# A Minibinder for an ArsR Family Transcriptional Regulator from Bacteroidota

Target sequence: MIARRDVYQAIADPTRRAIIGIVAKEPCNMKTITEQFDLSQQAISLHLKILKDCGLIKVTQQGRDRICEAKLDSLGEVSVWIDQYRQHWENKLDAMEAYVEKLKKERYGAHKK

Starting binder sequence: SYSKEELVDILDEEVNNYAEEHGIESFDGFFELAFEMAIEKYGLSLKEAKEIVFELMDKMLSEIFQ

The two are predicted to dock like this:
């Protein structure tokens, strides 16, 4: 099971989400991944380390190549977490809207403009 | 002016950059920033800003499961 902080670390960054999308379709070596971005190999390596440490990808050394593969069960856990988190935000924003509307009603009665 | 899809992409990048620069490390902080920036920087209504935040969440999911 993936910790909530690891979910943020993994997917807040648009580059890391794009990397996940690539490796979820099929295992890829680091060169293939790097070629799809306008970033250095060192920058991509740092992103991959974050994804590995969060438990979303597996990196296997095959000779001189590093093969990256998505952990599909872990990706499924991320999807469930985001759906549940979305409900949290919906409730929070609805409460904010209700509070703002309450303030408008109180001011309408006190100040005619 | 920006289409809704363009603004979601803009906020995705701008909020992440700001969050990294200022040490924000939670989704509560991230999406609060997105909501505030949509209103304060891009002039959206409360309703529009709410919709943009949910579209950003949907974008995150779709990118992972393409």
């Amino acid at each position: 099971m993936i910790a909530r902080r690891d979910v943020y670390q993994a997917i807040a960054d648009p580059t890391r989400r794009a990397i996940i999308g690539i490796v979820a379709k099929e295992p890829c070596n680091m060169k293939t991944i790097t070629e799809q971005f306008d970033l250095s190999q060192q920058a991509i390596s740092l992103h991959l380390k974050i994804l590995k440490d969060c438990g979303l990808i597996k990196v296997t050394q095959q000779g001189r190549d590093r093969i990256c593969e998505a952990k599909l069960d872990s990706l499924g856990e991320v999807s469930v977490w985001i759906d549940q988190y979305r409900q949290h935000w919906e409730n929070k924003l609805d409460a904010m809207e209700a509070y703002v509307e309450k303030l408008k009603k109180e001011r309408y009665g006190a100040h005619k403009k | 002016s920006y289409s809704k899809e363009e603004l979601v992409d803009i906020l995705d990048e701008e909020v992440n950059n700001y969050a990294e620069e200022h040490g924000i490390e939670s989704f509560d902080g991230f999406f609060e920033l997105a909501f505030e920036m949509a209103i304060e920087k891009y002039g959206l209504s409360l309703k529009e800003a709410k919709e943009i935040v949910f579209e950003l969440m949907d974008k995150m999911l779709s990118e992972i499961f393409q």

Every structure here, and every verdict on binding, comes from computation rather than experiment.

## 1. D58→Q

With D58→Q, predicted binding is about the same as for the starting design, which remains the current lead. In the binder's third helix, D58 forms a salt bridge with target R86, whereas neutral glutamine only grazes that arginine. Elsewhere, binder M57 loses its packing on target Y85 and R86, and binder E32 pairs with target K92. The original bridge appears dispensable, although the new one may mask its loss.

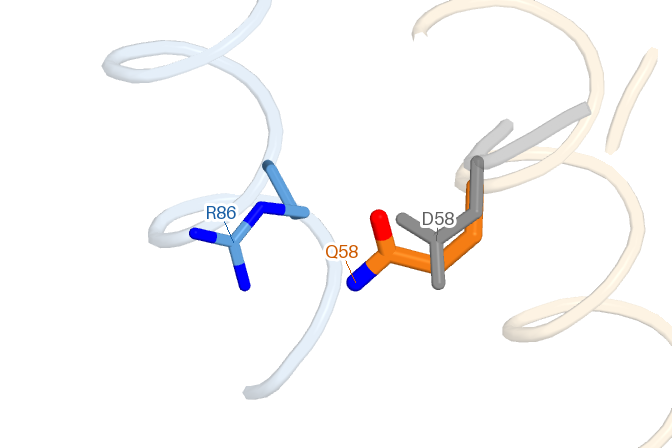
D58→Q beside target R86, with the old side chain in gray, the new one in orange and target residues in blue. Only one of the repeated predictions is pictured each time, with dashes for its possible hydrogen bonds; the text counts only contacts that most of the models share.

## 2. E20→R

Swapping E20→R leaves predicted binding essentially unchanged, and the swap is not kept. E20, in the binder's first helix, lies near target D13, placing two negative charges close together. Arginine removes that pairing but scarcely reaches D13 and forms no salt bridge. The apparent repulsion probably costs little.

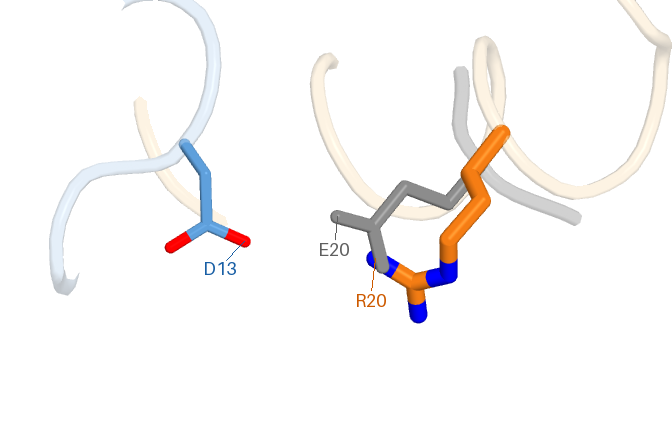
E20→R shown with target D13.

## 3. D12→K

The D12→K design is predicted to bind far more weakly than the current lead. From the first helix, binder D12 packs against target P14 and forms a salt bridge with target R17. With lysine there, the model cannot place the binder reliably. Losing the bridge is a plausible cause, perhaps aggravated by bringing a positive charge toward the arginine.

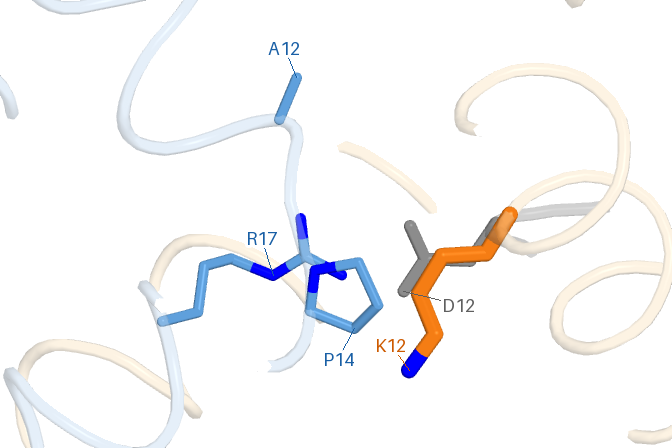
D12→K with target A12, P14 and R17.

## 4. S26→V

S26→V yields a design expected to bind more weakly, so serine stays. This residue sits in the loop before the binder's second helix and only brushes target Y8; valine similarly brushes target Q9 and A12. The losses fall on its neighbors: binder I24 gives up a backbone hydrogen bond to target Y8, and binder F27 leaves target V7 and I11. A branched, nonpolar side chain may disturb the loop shape that positions them.

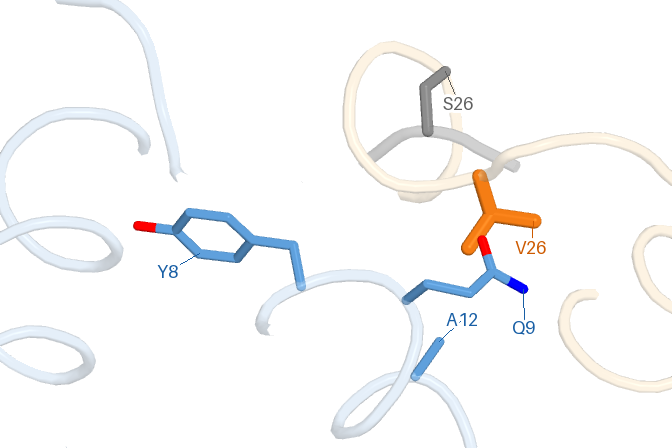
S26→V near target Y8, Q9 and A12.

## 5. D12→V

With D12→V, the binder is predicted to bind much more weakly, and the swap is dropped. Valine could in principle pack against target P14, but it cannot replace the salt bridge to target R17, and no dependable docked arrangement emerges. Since valine is uncharged, repulsion alone seems insufficient to explain the losses at this position.

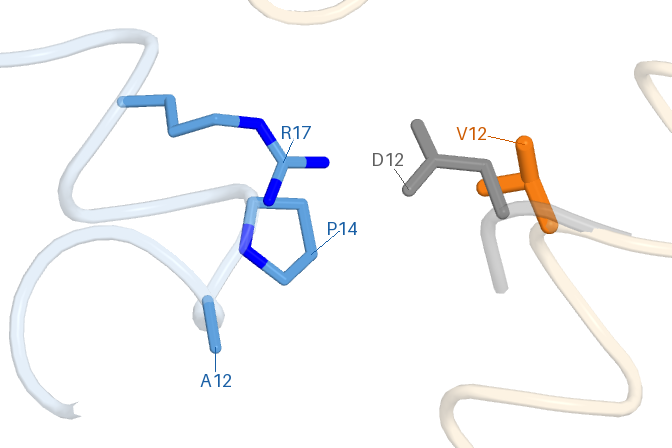
D12→V alongside target A12, P14 and R17.

## 6. M60→D

The swap M60→D gives a design predicted to bind far more weakly than the current lead. M60, in the binder's third helix, packs against target R17. Aspartate might seem a natural partner for arginine, yet the binder's placement becomes uncertain. Arginine also offers a hydrocarbon stretch for packing, and a long, flexible methionine probably covers it in a way that a short acid cannot.

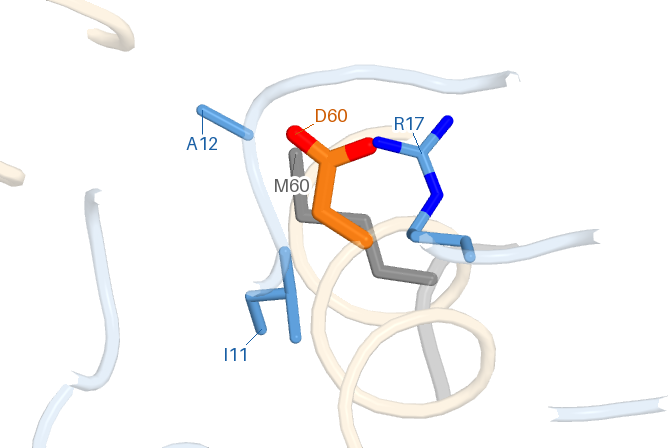
M60→D, laid onto the earlier design's pose, with target I11, A12 and R17.

## 7. N16→S

N16→S makes no appreciable difference to predicted binding, and the current lead stands. In the binder's first helix, N16 hydrogen-bonds to target D13 and packs against target P14. The smaller serine keeps the proline contact and loses the hydrogen bond, which suggests that asparagine gains little from that bond.

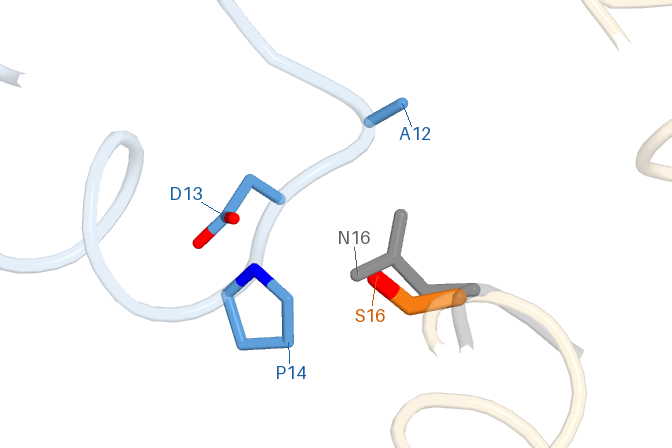
N16→S with target A12, D13 and P14.

## 8. D12→Q

Carrying D12→Q, the design is predicted to bind far more weakly, so aspartate is retained. Glutamine is polar and can hydrogen-bond, but it has no charge to pair with target R17, and the modelled complex is again unreliable. Positive, nonpolar and neutral polar replacements all fare similarly, pointing to the acidic group of binder D12 as the likely essential feature.

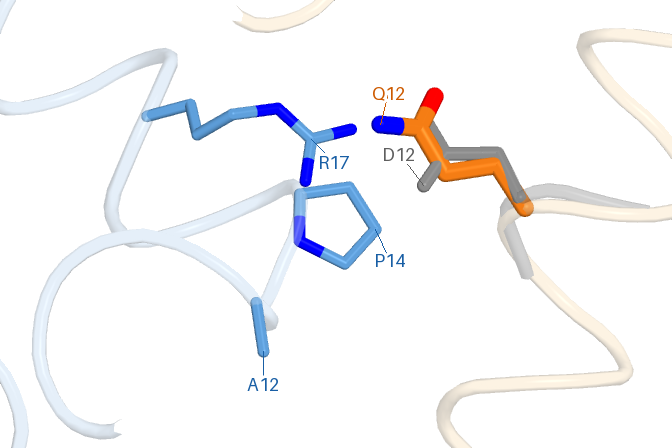
D12→Q, superimposed on the earlier design's pose, with target A12, P14 and R17.

## 9. D58→Y

After D58→Y, expected binding is on a par with the current lead, and the swap is set aside. Tyrosine packs against target R86 in place of the salt bridge. Meanwhile, binder F54 loses contact with target R86 and W89, and binder M57 with target Y85. Taken with the glutamine result, this suggests a tolerant position where the charge is optional.

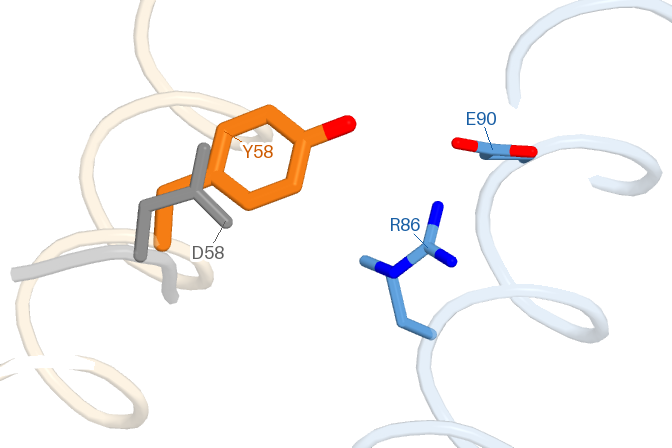
D58→Y next to target R86 and E90.

## 10. I64→F

The I64→F design is predicted to bind more weakly and is not carried forward. Near the end of the binder's third helix, I64 packs against target I11 and I20. Phenylalanine keeps these contacts and also reaches target L75, V78 and I82. Along the same helix, however, binder F54 loses target R86, binder M57 loses target Y85, and binder F65 loses target L75. The bulkier ring may win its extra contacts by unseating its neighbors.

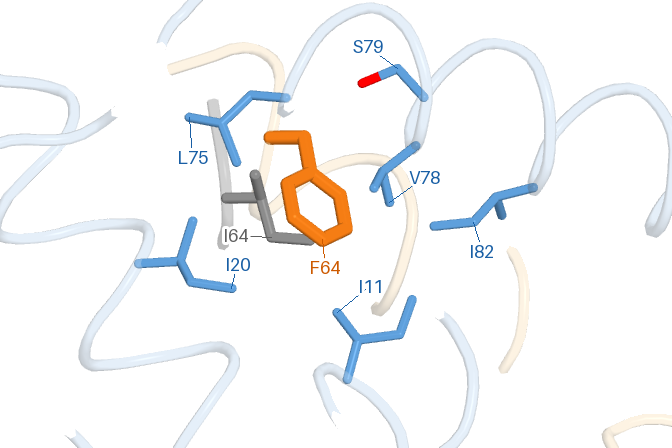
I64→F among target I11, I20, L75, V78, S79 and I82.

## 11. F31→L

With F31→L, the design is predicted to bind more tightly and becomes the current lead. F31, in the binder's second helix, packs against target Y85 and W89; leucine touches only W89. Around it, binder E25 now packs on target R5, binder D28 hydrogen-bonds to target W89, and binder E32 forms a salt bridge with target K92. Binder F27 loses its packing on target V7 and I11 and its backbone hydrogen bond to target Y85.

The smaller hydrophobic side chain may let the helix settle more favorably against the target's aromatic rings. With gains and losses so mixed, no single contact explains the result.

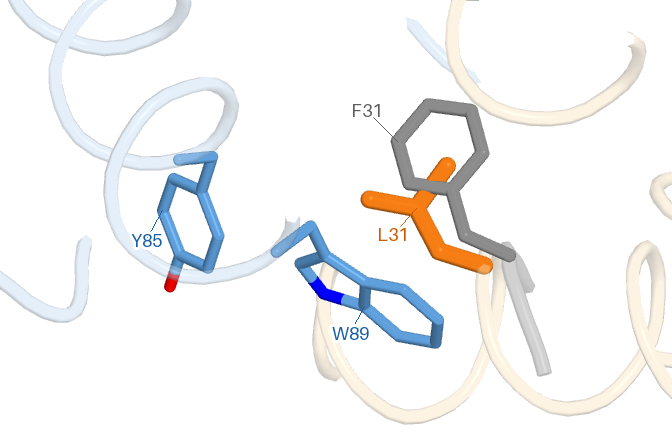
F31→L against target Y85 and W89.

## 12. N16→Y

Adding N16→Y produces a design expected to bind more tightly still, and it takes over as the current lead, with L31 retained. Before this swap, binder N16 packs only on target P14, its hydrogen bond to D13 being absent from the F31→L model. Tyrosine packs across target A12, D13 and P14 and hydrogen-bonds to target D13 and R16. Elsewhere, binder K50 gains a salt bridge with target E90, and binder E20 no longer sits close to target D13.

A broad ring tipped with a hydroxyl seems well suited to this partly polar surface, covering ground that asparagine and serine leave open.

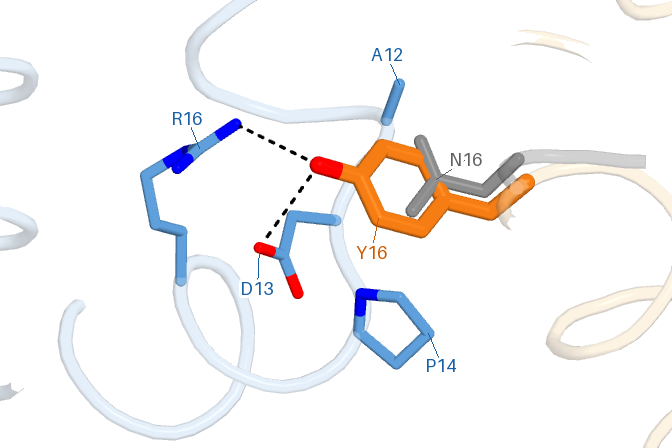
N16→Y with target A12, D13, P14 and R16.

## 13. F65→L

F65→L is predicted to bind about as tightly as the current lead, which keeps its phenylalanine. At the end of the binder's third helix, F65 packs on target L75 and S79, while leucine reaches only S79. Binder F27 gains packing on target I82, and binder E63 on target R17. An aromatic ring appears optional here.

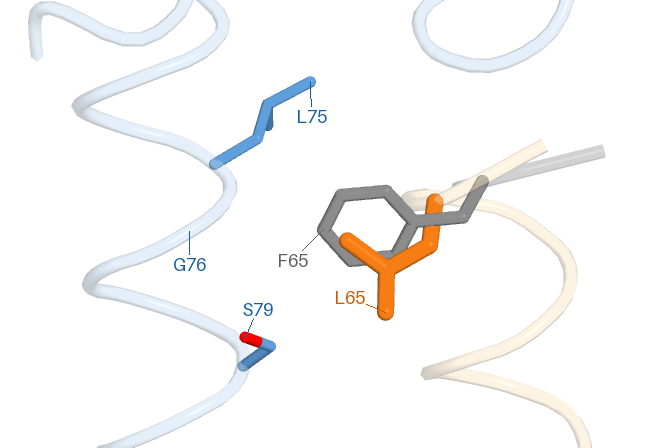
F65→L near target L75, G76 and S79.

## 14. L46→V

Predicted binding holds steady with L46→V, and the swap is not adopted. In the current lead, L46 lies early in the binder's third helix, in only glancing contact with target M96 and V100. Valine packs on target E97 instead, while binder K50 loses its bridge to target E90. This edge of the interface seems to accept either aliphatic residue.

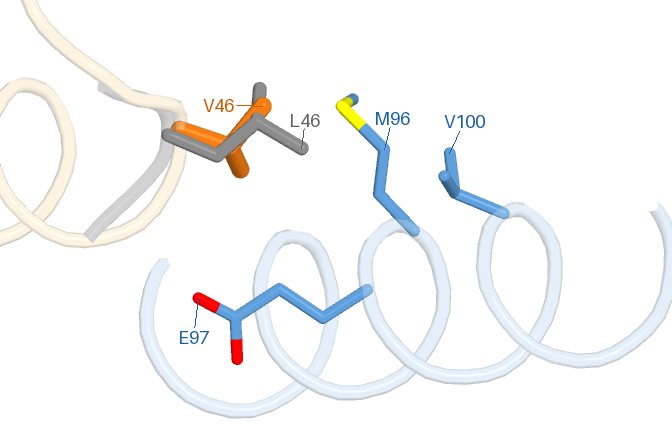
L46→V with target M96, E97 and V100.

## 15. F30→V

The F30→V design is predicted to bind much more weakly, so the current lead is unchanged. From the binder's second helix, F30 packs against target Y8 and A12. Valine keeps only the Y8 contact, and binder E13 newly touches target P14. These modest changes do not fully explain so large a drop. The ring may fill space at the interface while also supporting the binder's own fold.

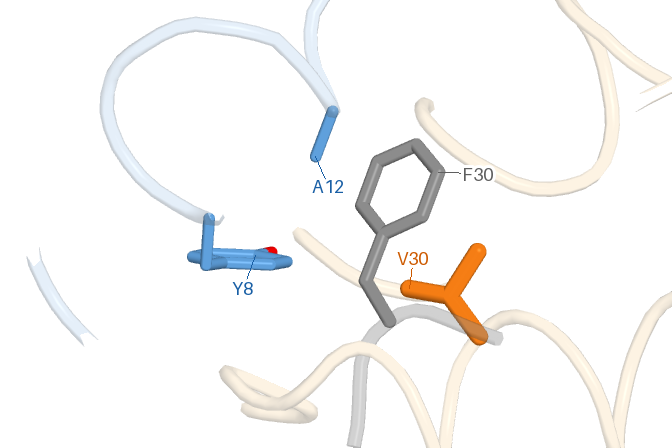
F30→V beside target Y8 and A12.

## 16. Y16→P

Y16→P gives a design expected to bind far more weakly than the current lead and is discarded. Proline makes only marginal contact with target A12 and P14, and tyrosine's hydrogen bonds to target D13 and R16 disappear. Binder I24 also loses its backbone hydrogen bond to target Y8. Small size alone is an unlikely explanation, since serine is tolerated in design 7. Proline lacks a backbone NH and probably distorts the binder's first helix as well.

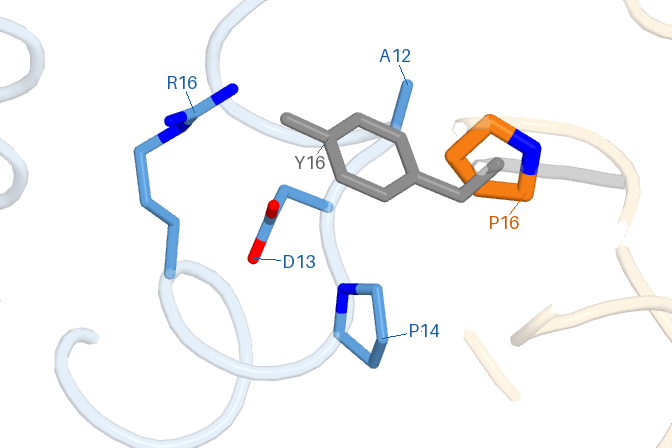
Y16→P with target A12, D13, P14 and R16.

## The resulting binder

The best design overall is design 12, carrying N16→Y + F31→L, and it is predicted to bind far more tightly than the starting binder.

Final binder sequence: SYSKEELVDILDEEVYNYAEEHGIESFDGFLELAFEMAIEKYGLSLKEAKEIVFELMDKMLSEIFQ

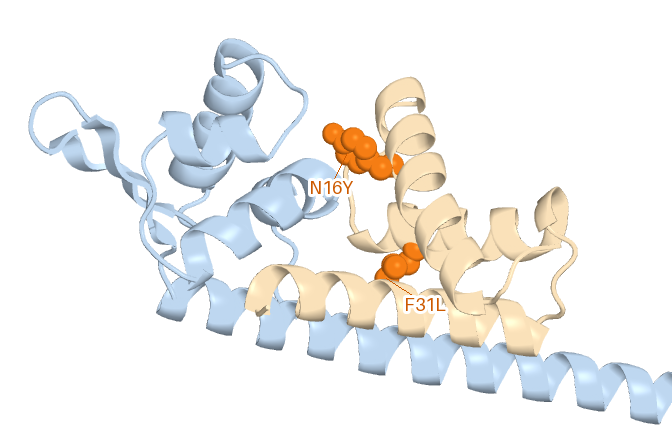
The whole final complex, with the target in pale blue, the binder in pale orange and side chains that differ from the start as orange spheres.

## What this target wants from a binder

Around target A12 to R17, the predictions favor an aspartate at binder position 12 to pair with R17, a methionine at 60 to pack against that same arginine, and a tyrosine at 16 to combine packing with hydrogen bonds.

On the hydrophobic surfaces, they favor a matched size for each site: a large ring at binder position 30 against target Y8 and A12, leucine over phenylalanine at 31 against target W89, and isoleucine over phenylalanine at 64 against target I11 and I20. Binder F27, F35, F54, M57 and L61 supply further modelled packing along the target's helical stretch from S79 to M96, though no swap tests them. Binder positions 20, 46, 58 and 65 tolerate the alternatives tried.

The predictions argue against removing the charge at binder position 12, putting a short acid at 60, shrinking 30 to valine, or placing valine at loop position 26 or proline at helical position 16. They also caution against adding bulk merely to gain contacts, since a side chain that touches more of the target can cost its neighbors their fit.